Interviewer: How does a nanobody grip a surface where small hydrophobic side chains and exposed backbone lie between acidic and basic groups? That is the problem posed by this site on the ATP-dependent Clp protease adapter protein ClpS 1 from Rhodopseudomonas palustris.

The target is: MSNIDLKPKTKAKAKIKVERPKLHKVILVNDDYTPREFVVSVLKGEFRMTEDQATKVMLTAHQRGVCVVGVFTKDVAETKATRATDAGRAKGYPLLFTTEPEE

The starting nanobody is: EVQLVESGGGLVQPGGSLTLSCAASGFLFILYALAWYRQAPGKKRELVAGIRKDGKTKYMDSVKGRFTISRDNAKNSVYLQMNSLRAEDTAVYYCARFPPHFPFSEDEVTSWGQGTLVTVSS

Co-folded model of the target and the binder:
């Protein structure tokens, strides 16, 4: 039975630097043409919002011109923004979701 | 990274002119309102001029007729032309980004630049 010893070299350089993944916001942009109920349906389906959450986001975008929908890793944010935008395009709406780094 | 980078500051004599520039990157510029703020030593930061996404402008009273804000959406840039400069215009000038609605309240600023110093001195 060998003695365990050995702790792994977890302290091997307590100098391991962990960089946080760079997160990105997905942002709903207000427009005057996409029906509100359609915007709410996209928020519920793509971003897993409840009806109350989706309604608040839609109304905030209307009031302020834009609203942050969620924060994700870069690839996920870009994928979700593209899918949500394409859902509107498939119906002929100018619905736009964009992304930017969260800093 | 969302960035706003100011340039064009410097030393100028009273009555002189300067043009400040703010280059924006990392976001869809045409969606946002932009403004210039300034902070003189020992004073609160104050709005100088703002420009909405549709081009409508707002100015503080003391700069009306002397300063002009403009934007170039193709270059992702906002400018402040400052004419008839006075000693009291001495300050660090900051570029600021706002959401499209309710712009130009400092509480609504979503991003700041690092600032560029303007000194008006004899």
């Amino acid at each position: 039975m060998s003695n365990i010893d050995l702790k792994p070299k977890t302290k091997a350089k307590a100098k391991i630097k962990v960089e946080r993944p760079k997160l990105h916001k997905v942002i709903l942009v207000n427009d005057d043409y996409t029906p509100r109920e359609f915007v709410v349906s996209v928020l519920k389906g793509e971003f897993r919002m409840t009806e109350d959450q989706a309604t608040k986001v839609m109304l905030t975008a209307h009031q302020r011109g834009v609203c942050v929908v969620g924060v994700f890793t870069k690839d996920v944010a870009e994928t979700k923004a593209t899918r949500a935008t394409d859902a509107g395009r498939a119906k002929g709406y100018p619905l736009l979701f964009t992304t930017e780094p969260e800093e | 990274e969302v960035q706003l980078v100011e340039s064009g500051g410097g030393l100028v004599q009273p009555g002189g002119s300067l043009t400040l520039s703010c280059a924006a990157s990392g976001f869809l510029f045409i969606l946002y309102a932009l403004a210039w703020y300034r902070q003189a030593p020992g004073k609160k930061r104050e709005l100088v001029a703002g420009i909405r996404k549709d081009g409508k402008t707002k100015y503080m009273d003391s700069v009306k007729g002397r300063f002009t804000i403009s934007r170039d959406n193709a270059k992702n840039s906002v400018y402040l032309q400052m004419n008839s400069l006075r000693a009291e215009d001495t300050a660090v000038y900051y570029c600021a980004r706002f959401p499209p609605h309710f712009p130009f309240s400092e509480d609504e600023v979503t991003s700041w630049g690092q600032g560029t110093l303007v000194t008006v001195s004899s």

Designer: Any answer has to match both shape and charge. All structures and outcomes here are computed predictions, with no assay behind them. Numbering runs sequentially along each chain, without an antibody scheme.

Interviewer: Binder P100, in the CDR3 loop, rests against target G65 and V66. Briefly, what does P100->Y do to binding?

Designer: It impairs predicted binding, so the start remains the running best. No reliable pose emerges. Tyrosine may be too bulky here, or the loop may need proline's rigidity.

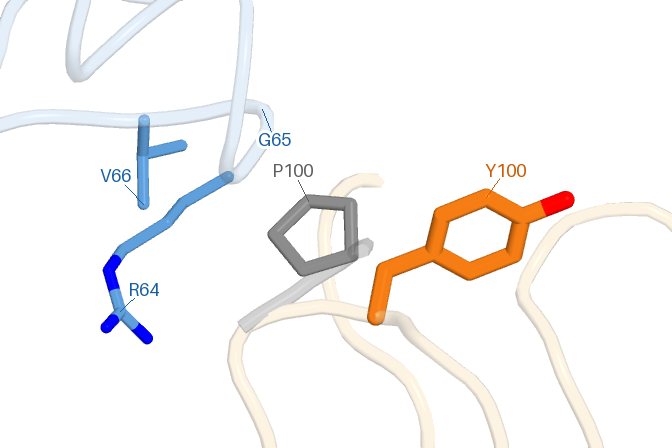
P100->Y is laid onto the earlier pose near target R64, G65 and V66, with the old side chain gray, the new one orange and target residues blue. These views use one predicted model apiece and draw its polar contacts as dashes; the description keeps to bonds found in a majority of the models.

Interviewer: Binder I30, in CDR1, has no steady contact, while H101, in CDR3, hydrogen-bonds to the target backbone from H62 through G65. How would you characterise I30->R/H101->N?

Designer: Favourable: modelled binding improves, and both substitutions carry forward. N101 keeps the bonds to the backbone of target H62 and R64, and binder P99 now touches R64. R30 finds no steady partner. Asparagine may fit more neatly, but neither substitution can be credited alone.

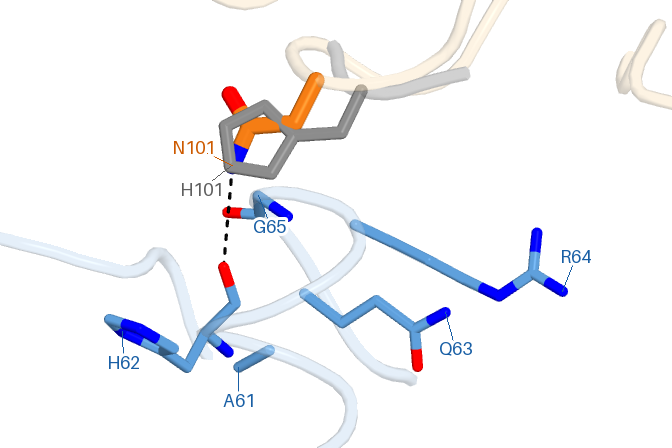
H101->N is shown beside target A61 through G65.

Interviewer: Alongside those N101 bonds, binder E108 in CDR3 forms a salt bridge with target R64. Is N101->E/E108->Q harmful or helpful?

Designer: Very harmful to the predicted complex, which has no dependable pose. Glutamine removes the bridging charge, and glutamate's side chain cannot donate hydrogen bonds to backbone carbonyls. Either could be responsible.

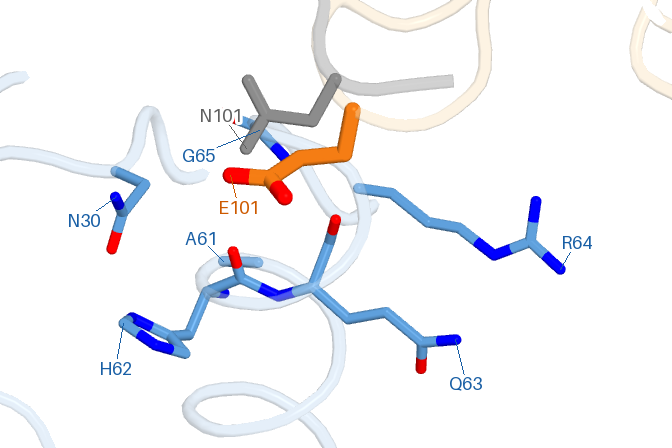
N101->E is laid onto the earlier pose near target N30 and A61 through G65.

Interviewer: Binder G26, in CDR1, only grazes target E100 and P101. What about G26->H/E108->W, which also replaces the partner of target R64?

Designer: It greatly impairs computed binding and leaves the placement uncertain. Swapping the salt bridge for a bulky neutral ring is a plausible cause, though histidine may contribute.

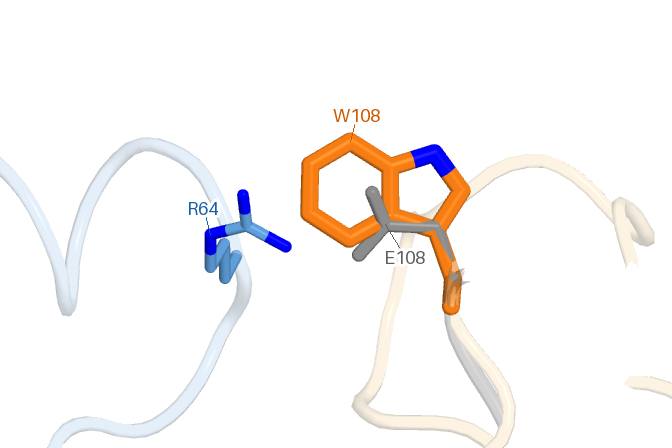
E108->W is laid onto the earlier pose beside target R64.

Interviewer: In the running best, binder P100 still lies against target G65 and V66. Characterise P100->Y on this background.

Designer: Strongly unfavourable: predicted binding suffers, again without a trustworthy pose. The same direction on two backgrounds suggests that this spot suits a compact, rigid residue.

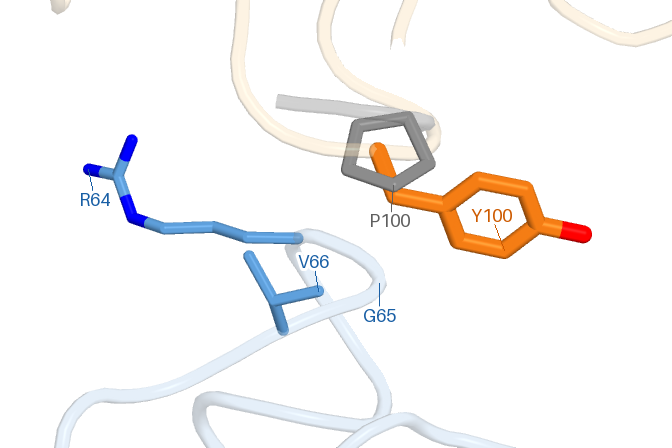
P100->Y is laid onto the earlier pose beside target R64, G65 and V66.

Interviewer: Binder R97, in CDR3, makes a salt bridge with target E100. Does R97->H help or harm?

Designer: It harms the modelled complex severely, and no clear arrangement remains. Histidine is shorter and mostly uncharged at neutral pH, so it probably cannot replace arginine against that carboxylate.

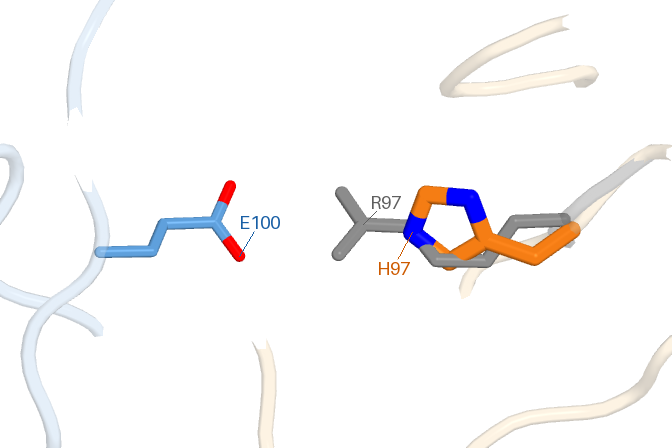
R97->H is laid onto the earlier pose beside target E100.

Interviewer: Binder F27, in CDR1, leans on the same target E100 that pairs with R97. Briefly, F27->N/R97->N and binding?

Designer: Predicted binding falls sharply, with no settled pose. Two small amides presumably supply neither the ring's packing nor the positive charge, though their shares of the loss cannot be separated.

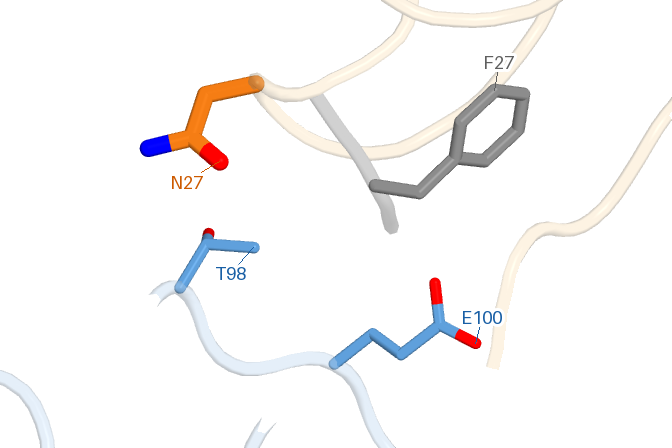
F27->N is laid onto the earlier pose near target T98 and E100.

Interviewer: What is the effect of F27->L alone, replacing the binder's ring against target E100?

Designer: Very unfavourable for computed binding, and the new contacts cannot be assigned. Hydrophobicity alone seems insufficient. The flat ring may provide a packing surface or support the shape of CDR1.

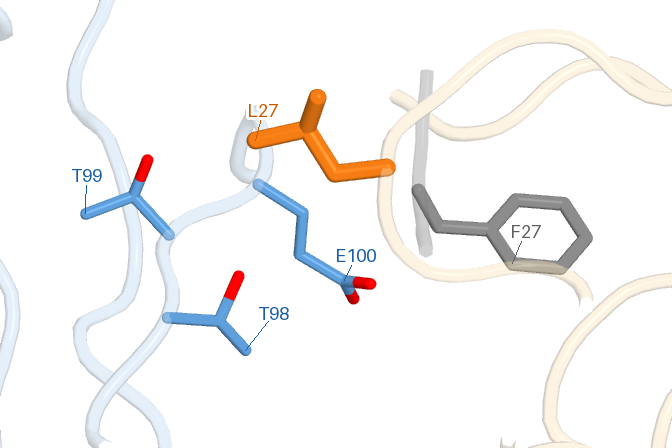
F27->L is laid onto the earlier pose near target T98, T99 and E100.

Interviewer: In CDR1, binder G26 skims target E100 and P101, and binder Y32 brushes target I27, V66 and E100. Is G26->A/Y32->L helpful or harmful?

Designer: Harmful by a wide margin in the prediction, with no convincing pose. Such light contacts do not explain so large a loss. The loop's shape may change through either substitution.

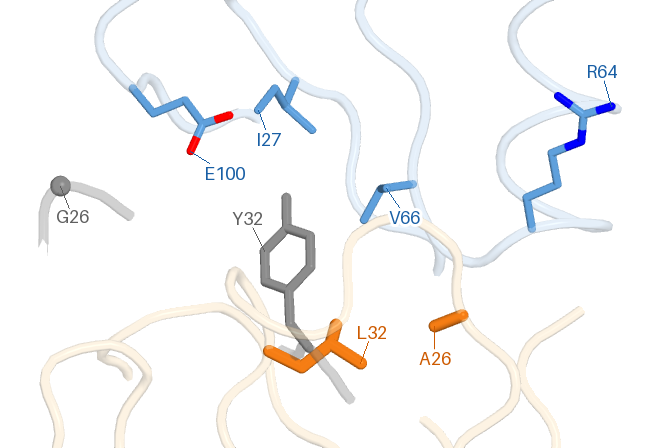
G26->A/Y32->L is shown with target I27, R64, V66 and E100.

Interviewer: Binder L28, also in CDR1, lightly touches target L96 and T98, much as G26 does target E100 and P101. What does G26->Y/L28->A do?

Designer: It improves predicted binding and becomes the running best. Y26 now rests on target P101, while A28 just reaches target T98. Aromatic rings often pack well against proline, which could explain the gain, although trimming the leucine may matter too.

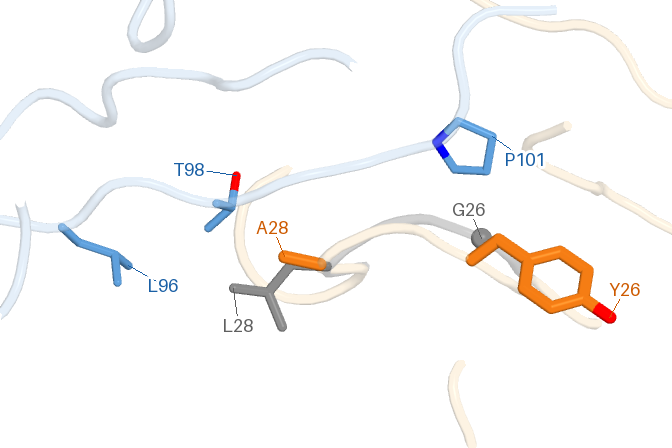
G26->Y/L28->A is shown with target L96, T98 and P101.

Interviewer: Binder L31, in CDR1, sits against target V29, and binder F27 against target E100. Characterise F27->H/L31->Y.

Designer: Strongly unfavourable: modelled binding suffers. Y31 reaches both V29 and L96 on the target, but H27 holds no steady contact. Given the leucine result at binder position 27, losing phenylalanine is a likely cause, though tyrosine's bulk could add to it.

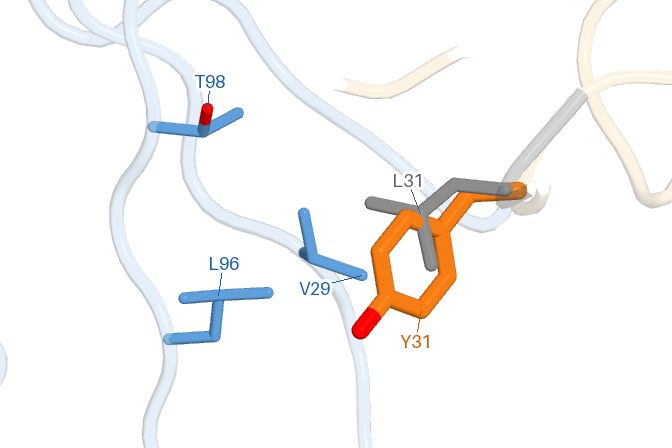
L31->Y is shown with target V29, L96 and T98.

Interviewer: Binder Y26 covers target P101, and binder N101 now hydrogen-bonds to the backbone of target H62, Q63 and R64. Is Y26->N/N101->D harmful or helpful?

Designer: Very harmful to the predicted complex. N26 still touches target P101, but D101 has no lasting contact. Aspartate replaces asparagine's hydrogen-bond donor with a negative charge, probably a poor match for backbone carbonyls. Losing the tyrosine ring may also cost something.

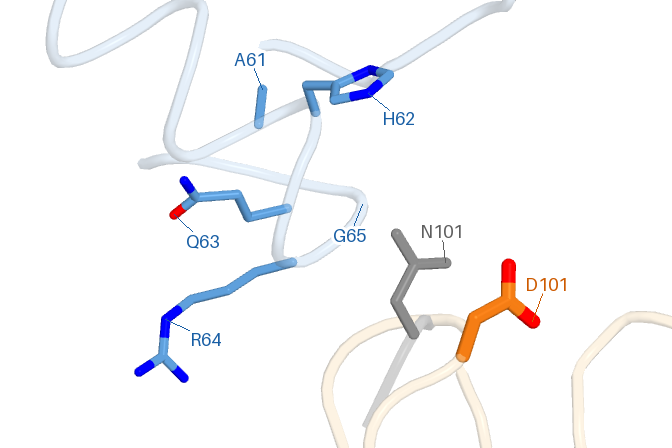
N101->D is shown beside target A61 through G65.

Interviewer: Binder L31 contacts target V29. Briefly, L31->V and binding?

Designer: Computed binding improves, and V31 joins the running best. It keeps the contact with target V29, and binder A28 now settles against target T98. The shorter side chain may let CDR1 sit closer to the target's strands.

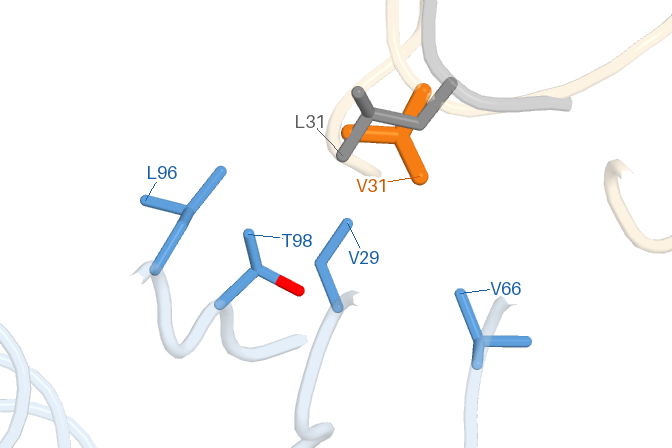
L31->V is shown with target V29, V66, L96 and T98.

Interviewer: Binder V31 meets target V29, while binder K56, in CDR2, has no steady partner. How would you describe V31->A/K56->S?

Designer: Highly unfavourable for expected binding. A31 still touches target V29, but binder N101 loses its packing against target Q63 and its backbone bond with R64. Alanine may be too small to keep the nanobody seated, though an indirect effect of S56 remains possible.

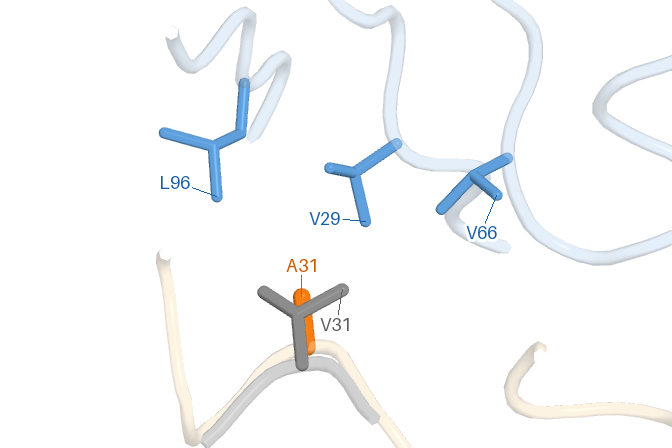
V31->A is shown with target V29, V66 and L96.

Interviewer: In the running best, binder Y32 presses on target V66, beside V31 on target V29. Does V31->A/Y32->D help or harm?

Designer: It does great harm to the modelled complex, leaving no reliable pose. Shrinking one side chain and putting a charge beside it probably suits this hydrophobic patch poorly. The two effects cannot be told apart.

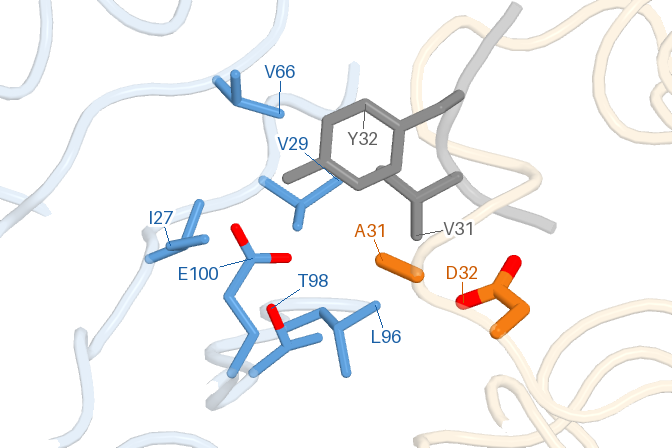
V31->A/Y32->D is shown with target I27, V29, V66, L96, T98 and E100.

Interviewer: Binder E108 still bridges to target R64. What does E108->S do by itself?

Designer: It impairs predicted binding. S108 makes no steady contact, presumably because it lacks both reach and charge. This single substitution supports a contribution from the salt bridge, although the loss is smaller than in the paired variants involving this position.

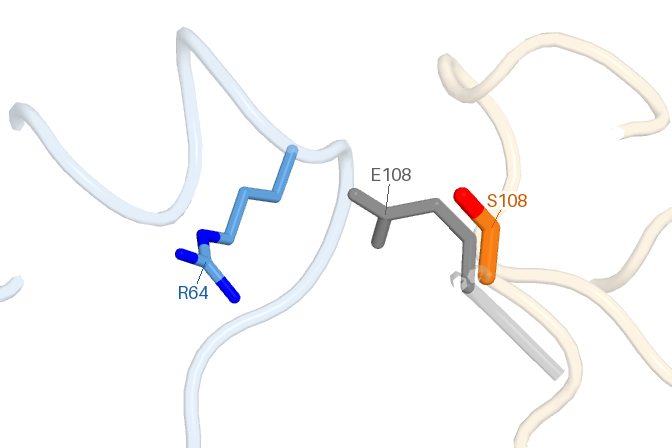
E108->S is shown beside target R64.

Interviewer: In CDR3, binder P100 lies on target G65 and V66, and binder F102 on target R64. Characterise P100->T/F102->W.

Designer: Strongly unfavourable: computed binding suffers. T100 only grazes target R64 and G65, and W102 has no stable contact. Binder N101 also loses its bonds to the backbone of target H62 and R64, and its packing on Q63. Either substitution could be displacing this stretch of the loop.

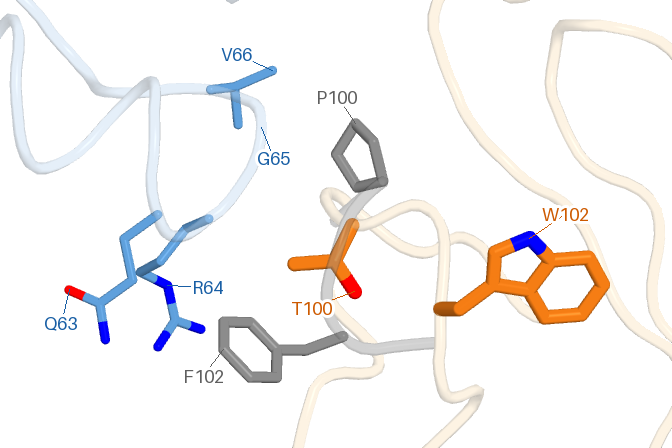
P100->T/F102->W is shown with target Q63, R64, G65 and V66.

Interviewer: Is F102->V alone, replacing that binder ring against target R64, harmful or helpful?

Designer: Helpful in the prediction, so it becomes the running best. V102 still lies against target R64, although binder N101 gives up its hydrogen bond and packing with target Q63. The contacts do not explain the gain; perhaps a smaller side chain is easier to accommodate.

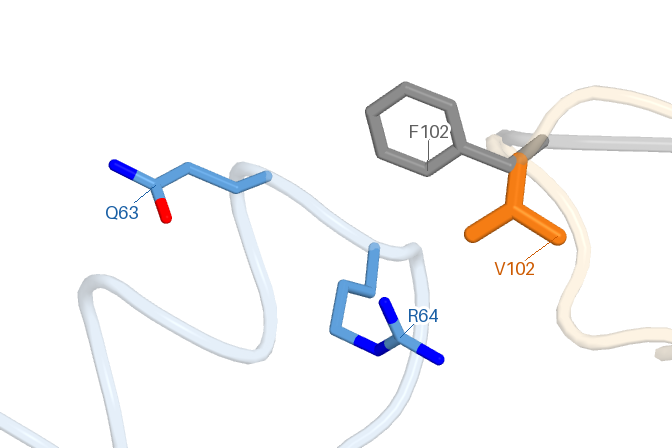
F102->V is shown beside target Q63 and R64.

Interviewer: Binder Y32 rests on target V66. Briefly, Y32->F and binding?

Designer: Essentially no predicted effect, so Y32 stays. F32 lightly touches target I27, V66 and E100. The hydroxyl appears dispensable when the ring is kept.

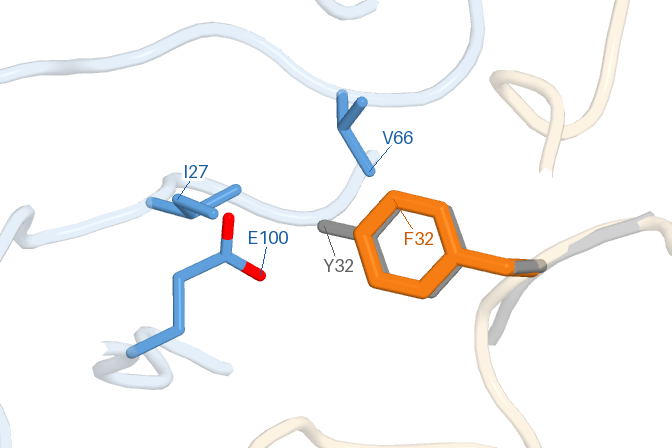
Y32->F is shown with target I27, V66 and E100.

Interviewer: Which design comes out best overall?

Designer: The one carrying G26->Y/L28->A/I30->R/L31->V/H101->N/F102->V. It is predicted to bind far better than the start, and its interface is modelled with confidence.

Its sequence is: EVQLVESGGGLVQPGGSLTLSCAASYFAFRVYALAWYRQAPGKKRELVAGIRKDGKTKYMDSVKGRFTISRDNAKNSVYLQMNSLRAEDTAVYYCARFPPNVPFSEDEVTSWGQGTLVTVSS

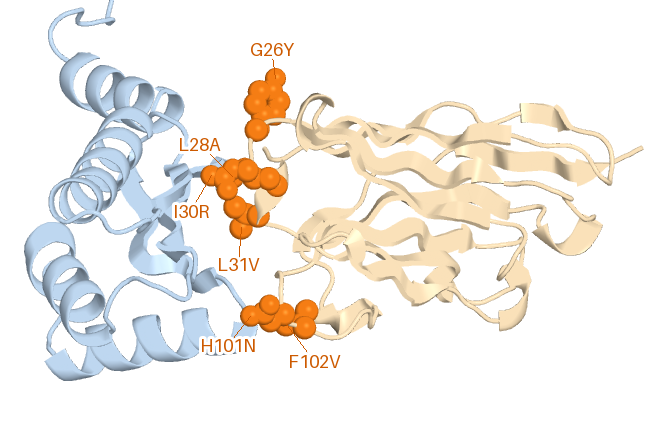
The whole final complex is shown with the target pale blue, the binder pale orange and the side chains that differ from the start as orange spheres.

Interviewer: So what does this target want from a binder?

Designer: The predictions favour a charged partner for each of two target residues: binder R97 for target E100, and binder E108 for target R64. Between them in CDR3, they favour compact residues. Binder P100 fits against target G65 and V66, neutral N101 pairs backbone to backbone with target R64, and V102 lies against that same arginine.

In CDR1, they favour rings mixed with small hydrophobic side chains. The rings are binder F27 on target E100, Y26 on target P101, and tyrosine or phenylalanine at position 32 near target V66. The small residues are binder V31 on target V29 and A28 on target T98. Support for Y26, A28 and N101 comes only from paired substitutions. Framework residues E1 and V2 also touch target E103 and E100 respectively, but no variant tests them.

The predictions argue against removing either bridging charge, putting tyrosine at binder position 100, or trading F27 for leucine. With less certainty, because other substitutions came along, they also disfavour an acidic side chain at binder position 101, alanine at 31, and loss of the ring at 32.